A binder to this site on a Bacillota sulfur carrier protein faces mixed chemistry. Strands and a neighbouring helix present hydrophobic side chains among acidic, basic and neutral polar groups, and any polar group that loses its water needs a new partner.

Target sequence: MIKVIIAVDENQKTFQTNFKDMTILELADELGIHKNTIGAVLVDGVPKKLHEKIRDNTEIYVLPILSGG

Starting nanobody (VHH): EVQLLESGGGEVQPGGSLRLSCAASGFTVSSRYMSWYRQAPGKQREWVSTISRRGTLMYAESVKGRFTISRDNAKNTLYLQMSSLRAEDTAVYYCATTEGGYGPPDDEDNYDYWGQGTLVTVKP

The predicted pose of the binder on its target:
């Protein structure tokens, strides 16, 4: 399972997903997260690019593009 | 016309299991993003689980490890296998799908079609 945490203002949303061979961007698309809303992604606390592959048993933290930015 | 019909609800003891079904018509279940939602008395409707067209399975934190979403394309039916049921799982359960909308699975405003619901009651 992969835990996906999406920061929304001062709150966050959490999704538990099965592993599939896909990129971070492809997983975001499956979760209905438009790529133009993504500011940064951390995988187990390490910054990653959207084209990188997901790994099973990880935590993916999605930070939105913030105003001012 | 798109229609969704839930069934399989009922009364169950704590720790018990139940399988919900959502029979779909007017579209193929594998062609759309499909979700289960639930609404307990006096509470807001909340997202439970989603299956994407590509077979990505998604779960709310509160049901992880206890609920399993699946579909049977031959029967054109979406399922929710529930186990280790608790009193907090008592709710009317709805299946839902989109025409092709965009947004996270837990945003109920993204869903264009809803079933009428099936009641699950977890007894003391």
């Amino acid at each position: 399972m992969i835990k996906v945490i999406i920061a929304v203002d001062e709150n966050q949303k959490t999704f538990q997903t099965n592993f599939k061979d896909m990129t971070i961007l492809e997983l975001a698309d499956e979760l209905g997260i438009h790529k133009n809303t993504i500011g940064a992604v951390l995988v187990d606390g390490v910054p990653k690019k959207l084209h990188e592959k997901i790994r099973d048993n990880t935590e993916i933290y999605v930070l939105p593009i913030l105003s001012g930015g | 016309e798109v229609q969704l019909l839930e069934s399989g609800g009922g009364e169950v003891q704590p720790g018990g299991s139940l399988r919900l079904s959502c029979a779909a018509s007017g579209f193929t279940v594998s062609s759309r993003y499909m979700s289960w939602y639930r609404q307990a008395p006096g509470k807001q409707r909340e997202w439970v689980s989603t299956i994407s067209r590509r077979g990505t399975l998604m779960y709310a934190e509160s049901v992880k490890g206890r609920f399993t979403i699946s579909r049977d394309n031959a029967k054109n039916t979406l399922y929710l296998q529930m186990s280790s049921l608790r009193a907090e799982d008592t709710a009317v359960y709805y299946c839902a799908t989109t025409e092709g909308g965009y947004g996270p699975p837990d945003d109920e405003d993204n869903y264009d079609y809803w079933g009428q619901g099936t009641l699950v009651t977890v007894k003391p």

All structures and changes in binding described here are computed, with nothing measured in the laboratory. Numbering runs sequentially along each chain rather than following an antibody scheme.

At the start, the binder's CDR2 loop lies along target Q16 to K20 and reaches the helix at target E30. CDR3 meets target K13, F15 and the stretch from L31 to H34. Each variant edits the best design so far, initially this nanobody, and is compared with it.

## T56→S, L57→T and D106→R

Problem: What happens when T56→S and L57→T in CDR2 accompany D106→R in CDR3?

Solution: Predicted affinity is much lower, and no reliable pose emerges. Originally, T56 hydrogen-bonds to target E30, L57 rests against target N18, and D106 forms a salt bridge with target K13. Arginine could repel that lysine, but this variant cannot separate the edits.

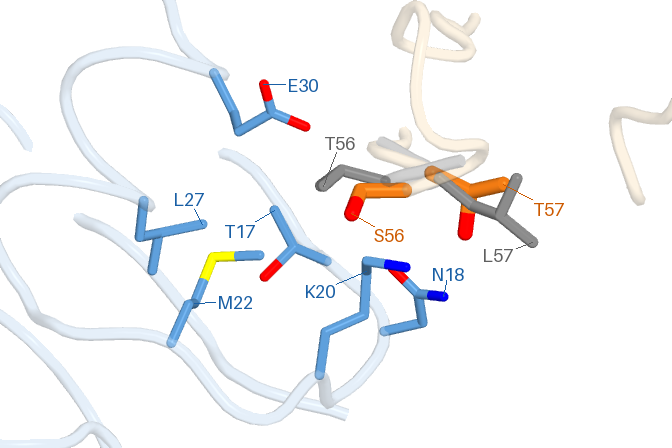
T56→S and L57→T laid onto the earlier pose near target N18 and E30, with old side chains gray, new ones orange and target residues blue. Only one of the repeated predictions is pictured each time, with dashes for its possible hydrogen bonds; the text counts only contacts that most of the models share.

## T56→H

Problem: How does T56→H fare on its own?

Solution: It gives much lower predicted affinity. Threonine donates a hydrogen bond to target E30, whereas the histidine variant cannot be placed with confidence. The polar ring may give up that bond without adequate compensation.

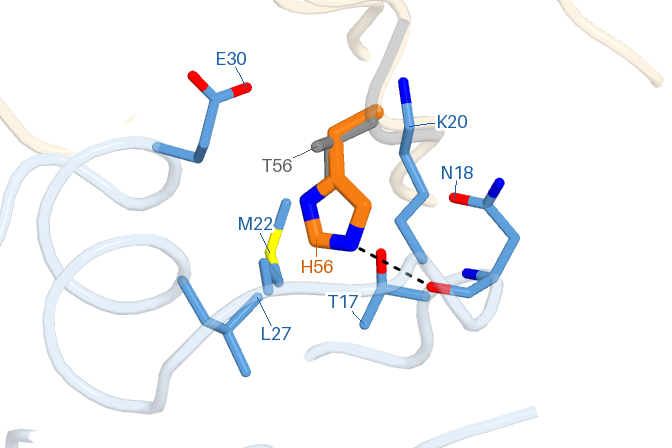
T56→H beside target M22, L27 and E30.

## T56→D

Problem: What does the acidic edit T56→D do?

Solution: Again, predicted affinity is much lower. The pose is uncertain, but replacing the hydroxyl that bonds to target E30 with a carboxylate probably brings two negative charges together.

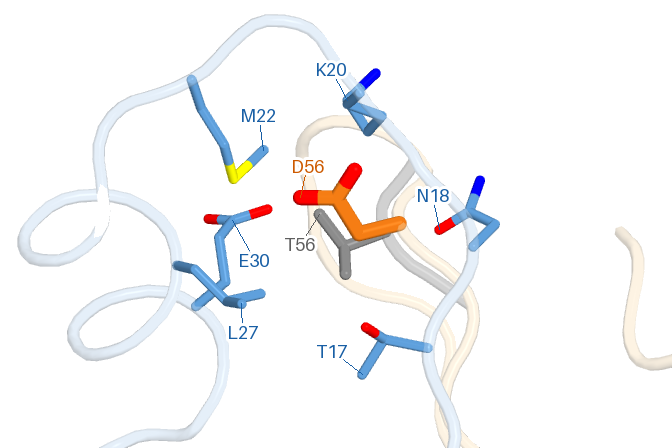
T56→D laid onto the earlier pose, near target K20 and E30.

## Y59→H

Problem: Further along CDR2, what follows from Y59→H?

Solution: Predicted affinity is lower. Y59 leans on target M1 and shares a backbone hydrogen bond with target Q16. The smaller histidine may cover the methionine less well, though there is no dependable pose to confirm it.

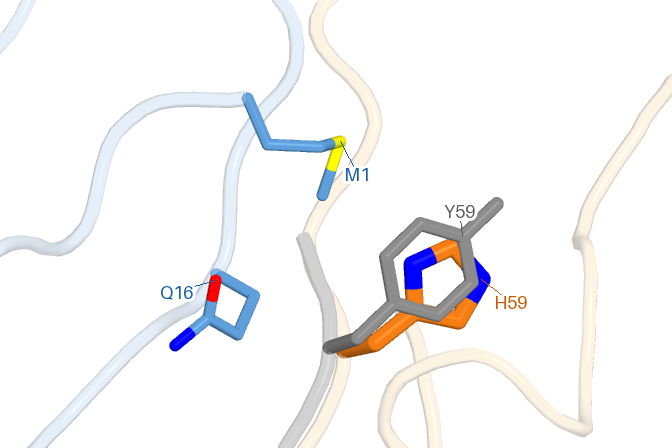
Y59→H with target M1 and Q16.

## L57→T

Problem: What is the effect of L57→T alone?

Solution: The variant has lower predicted affinity. Leucine lies against target N18 while their backbones hydrogen-bond. With threonine the binding geometry is unresolved; its shorter side chain plausibly offers less packing.

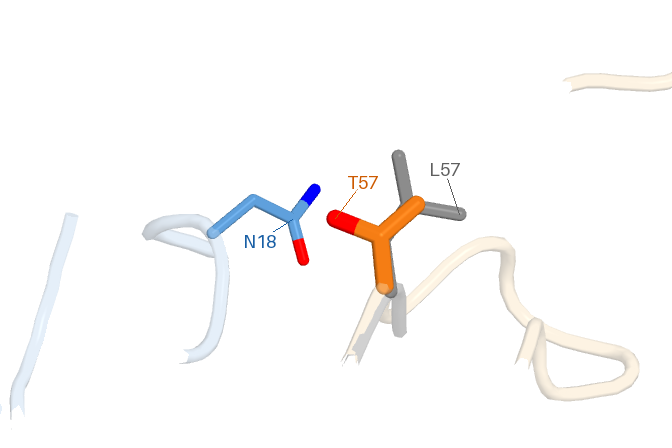
L57→T next to target N18.

## Y59→S

Problem: How does the design respond to Y59→S?

Solution: Its predicted affinity is lower. Serine keeps the backbone bond to target Q16 but loses touch with target M1, and binder M58 loses contact with target E30. Together with the histidine result, this suggests that tyrosine's large ring supplies useful packing.

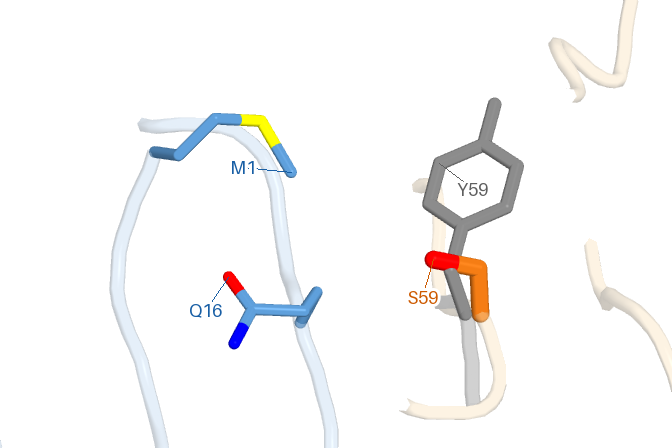
Y59→S with target M1 and Q16.

## P104→L

Problem: In CDR3, what does P104→L change?

Solution: Predicted affinity is higher, and the edit is carried forward. Proline only grazes target K13, L31 and G32, while leucine settles against target K13 and F15. Its longer reach probably buries more of the phenyl ring and the lysine's hydrocarbon stem.

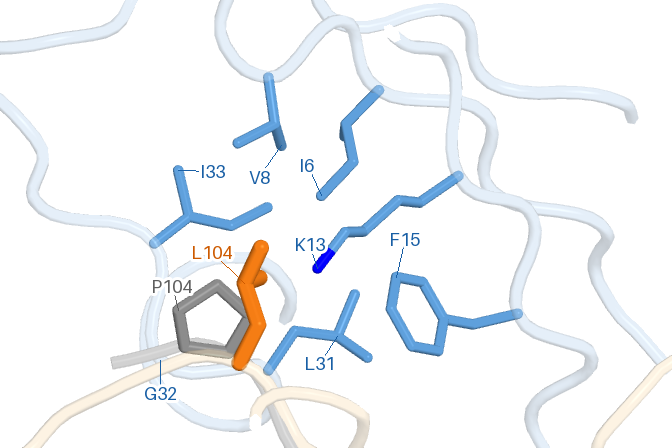
P104→L among target K13, F15, L31 and I33.

## D106→H

Problem: With L104 in place, what does D106→H do?

Solution: The result is much lower predicted affinity. Aspartate touches target F15 and pairs with the positive charge of target K13. Histidine, mostly neutral, would be expected to lose that salt bridge, although its pose is uncertain.

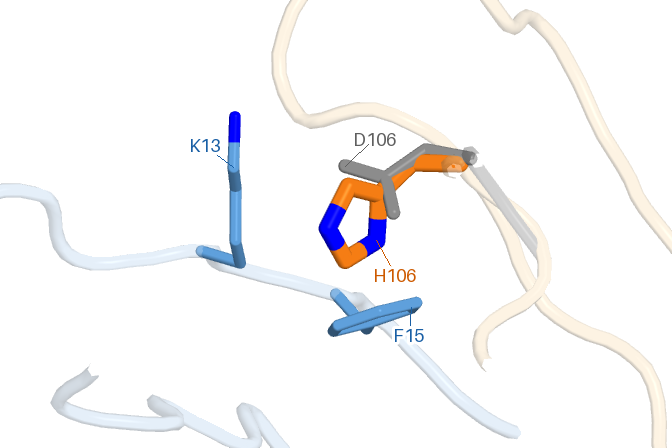
D106→H near target K13 and F15.

## L57→P

Problem: How does CDR2 respond to L57→P?

Solution: Predicted affinity is far lower, with no trustworthy pose. L57 pairs its backbone with that of target N18. Proline lacks an amide hydrogen and restricts the chain's shape, either of which could disrupt this pairing.

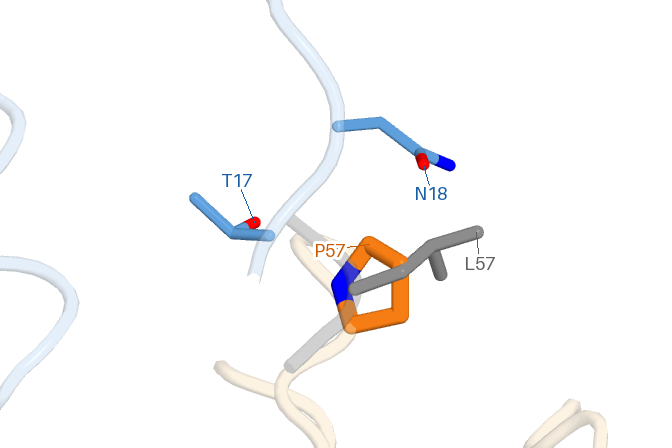
L57→P beside target T17 and N18.

## D106→W

Problem: What comes of the aromatic edit D106→W?

Solution: This variant's predicted affinity is much lower. Tryptophan cannot reproduce aspartate's salt bridge to target K13, and its bulk may crowd target F15. Without a reliable pose, the cause remains an inference.

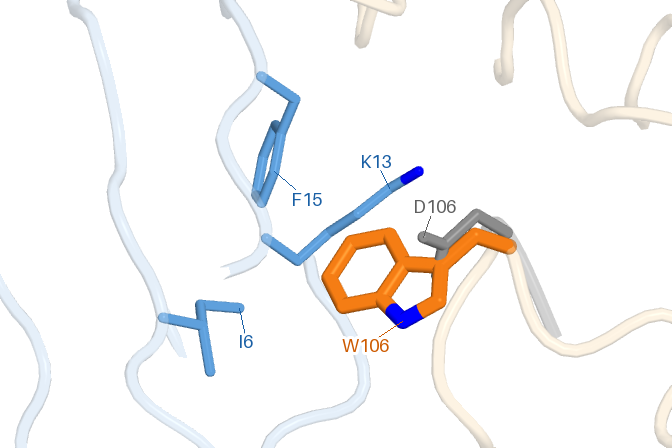
D106→W near target I6, K13 and F15.

## T56→F

Problem: What comes of the aromatic edit T56→F?

Solution: Predicted affinity is higher, making this the best design so far. Phenylalanine gives up the hydrogen bond to target E30 but spreads across target T17, N18, K20, M22, L27 and E30. This partly hydrophobic surface may suit it better than histidine or aspartate.

Neighbours shift too. Binder R53 gains salt bridges to target D29 and E30, while binder L57 loses its packing and backbone pairing with target N18.

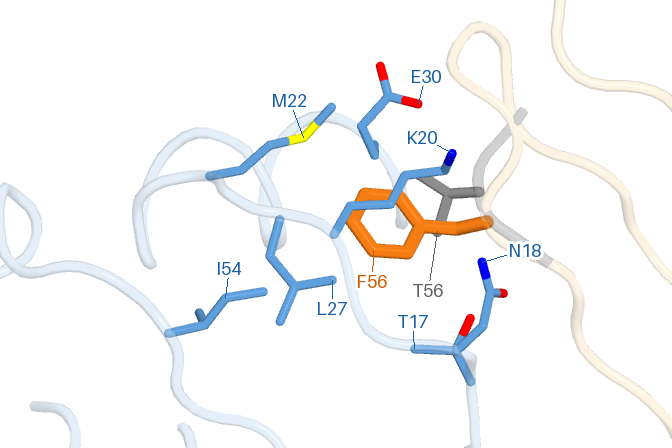
T56→F among target T17, K20, M22, L27 and E30.

## Y102→H

Problem: Where does Y102→H in CDR3 leave the design?

Solution: It leaves predicted affinity much lower. Here tyrosine hydrogen-bonds to target D29 and lies across target G32, I33 and H34. Histidine merely brushes this region, and binder M58 loses contact with target F15. In this arrangement, the shorter ring apparently cannot span the same surface.

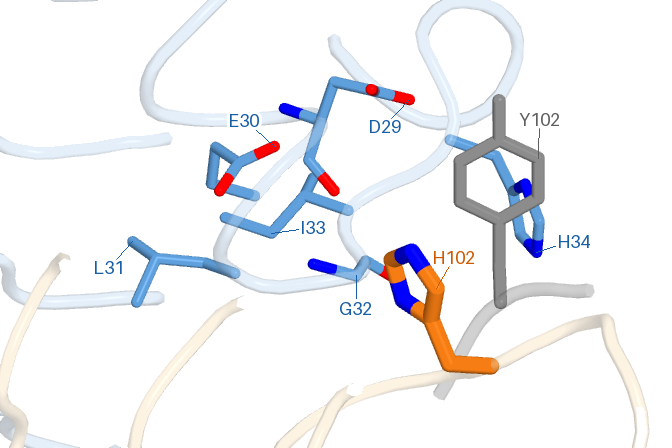
Y102→H beside the target stretch from D29 to H34.

## V29→I, F56→T and L57→T

Problem: What happens when V29→I in CDR1 joins F56→T and L57→T?

Solution: Together they give much lower predicted affinity. Binder position 29 has no lasting target contact before or after. T56 regains its bond to target E30 but surrenders the ring's broad packing, T57 pairs with the backbone of target N18, and binder R53 loses its bonds to target E30. L57→T was unfavourable alone, but its share here is unknown.

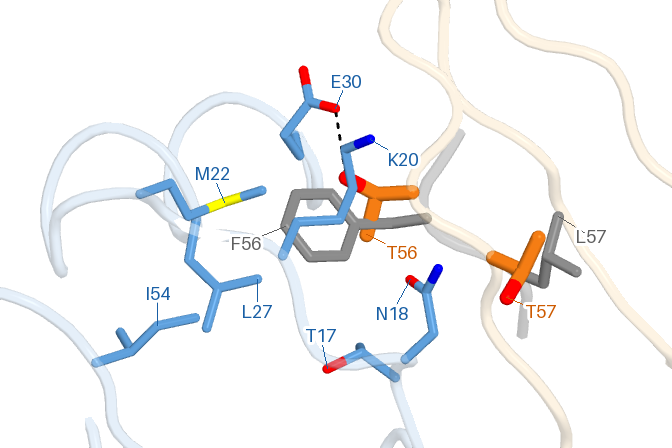
F56→T and L57→T near target N18, M22, L27 and E30.

## M58→I

Problem: What does M58→I do within CDR2?

Solution: Predicted affinity is higher, so I58 is kept alongside F56 and L104. Both side chains touch target F15 and L31, so their direct partners do not explain the gain. Branched isoleucine may steady the local backbone: binder L57 recovers its pairing with target N18, and binder Y59 meets target M1 again, although binder R53 loses its salt bridges.

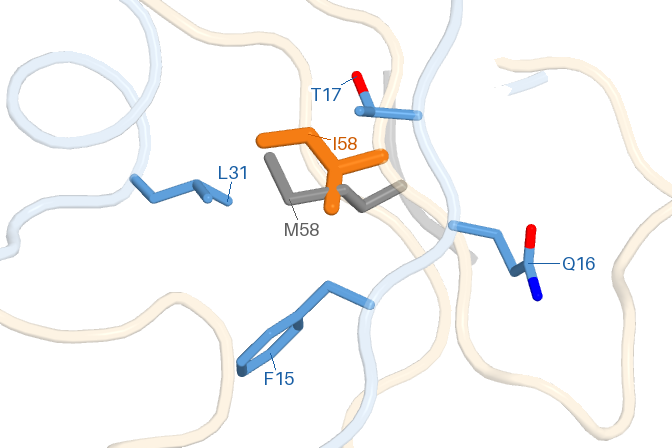
M58→I with target F15, T17 and L31.

## G55→Q, L57→S and L104→Q

Problem: How do the polar edits G55→Q, L57→S and L104→Q fare together?

Solution: Predicted affinity comes out lower. Binder position 55 stays at the fringe, and S57 keeps its backbone bonds but no longer packs against target N18. Q104 hydrogen-bonds to target K13 and touches target G32, abandoning leucine's contacts with target I6, F15 and I33. Lost nonpolar packing is a plausible cause, though no edit is isolated.

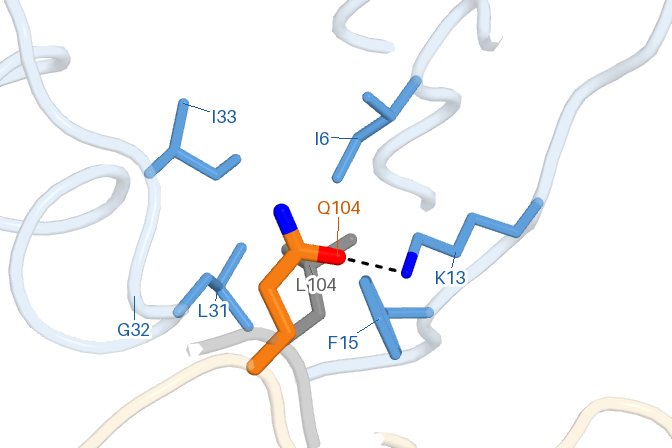
L104→Q among target I6, K13, F15 and I33.

## F56→T, G101→N and P105→V

Problem: What happens when F56→T joins the CDR3 edits G101→N and P105→V?

Solution: The combination has higher predicted affinity, and all three edits are carried forward. V105 retains proline's contacts with target F15 and L31 and adds a backbone hydrogen bond to that leucine, plausibly through the amide hydrogen that proline lacks.

T56 trades broad packing for a hydrogen bond to target E30, whose backbone now also bonds to binder Y33. N101 makes no persistent target contact. No single edit can be given the credit.

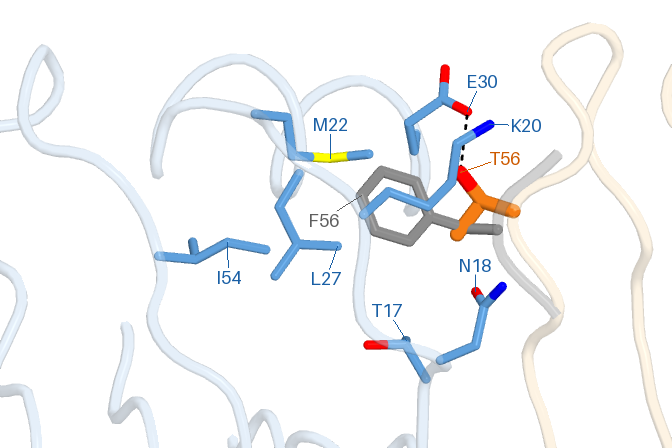
F56→T near target M22, L27 and E30.

## D106→F

Problem: In this altered CDR3, what does D106→F do?

Solution: Predicted affinity is much lower. Phenylalanine still touches target K13 and F15 and also reaches target I6, but the salt bridge disappears. Binder L104 loses contact with target K13, and binder V105 with target F15. The ring seems a poor substitute for the charge pair.

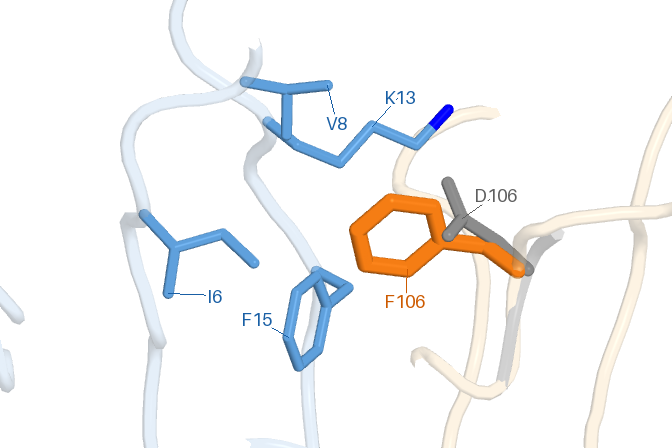
D106→F among target I6, V8, K13 and F15.

## L57→T beside I58

Problem: How does L57→T fare in the present background?

Solution: Lower predicted affinity is the result. Threonine keeps the backbone pairing and forms a further hydrogen bond with target N18, but leucine's packing against that residue is gone. This supports the idea that side-chain coverage matters here.

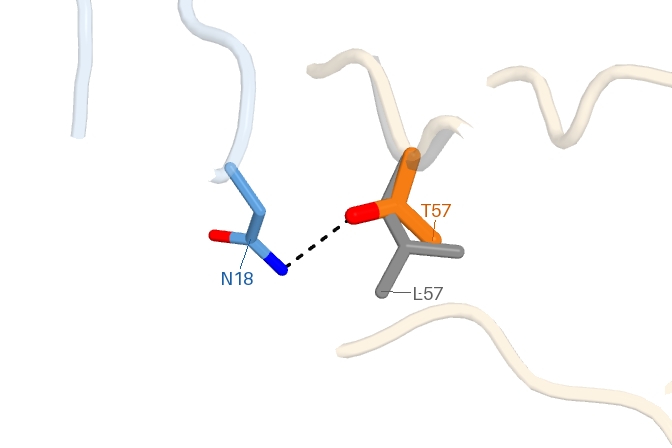
L57→T next to target N18.

## Y102→S

Problem: What is the effect of Y102→S?

Solution: Predicted affinity is essentially unchanged, and the edit is not adopted. Tyrosine now only skims target H34, and serine makes no stable contact. Unlike the earlier histidine edit, made when tyrosine was closely engaged, this one probably has little to remove.

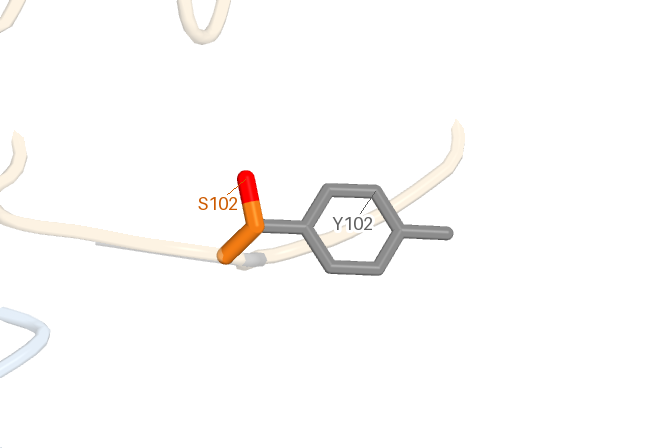
Y102→S, with no target residue close enough to be drawn.

## The overall best design

The best design carries M58→I, G101→N, P104→L and P105→V, with position 56 back at threonine. Its predicted affinity is much higher than that of the starting nanobody, and its interface is modelled with confidence.

Final sequence: EVQLLESGGGEVQPGGSLRLSCAASGFTVSSRYMSWYRQAPGKQREWVSTISRRGTLIYAESVKGRFTISRDNAKNTLYLQMSSLRAEDTAVYYCATTEGNYGLVDDEDNYDYWGQGTLVTVKP

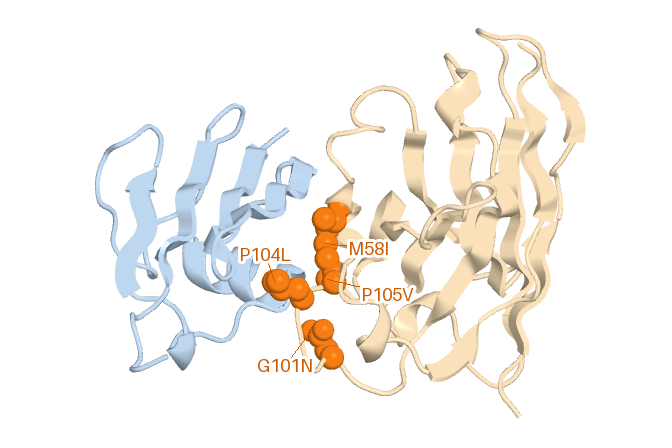
The whole final complex, with the target pale blue, the binder pale orange and side chains that differ from the start as orange spheres.

## What this target wants

The predictions favour nonpolar side chains around target F15, L31 and I33, supplied by binder W47, I58, L104 and V105, although valine is tried only in combination. Beside this patch they favour aspartate at binder position 106, paired with target K13. Histidine and larger rings there give much lower predicted affinity.

Along target Q16 to N18, the models prefer backbone hydrogen bonds supported by substantial side chains: leucine at binder position 57 and tyrosine at 59. Smaller polar replacements are disfavoured at both, as is proline at 57.

Near target E30, binder position 56 can use either threonine's hydrogen bond or phenylalanine's broad packing, while histidine and aspartate are disfavoured. Binder Y102 appears to matter only when it lies against the target. Overall, the predictions favour extending hydrophobic contact while preserving the backbone pairing and the salt bridge to target K13.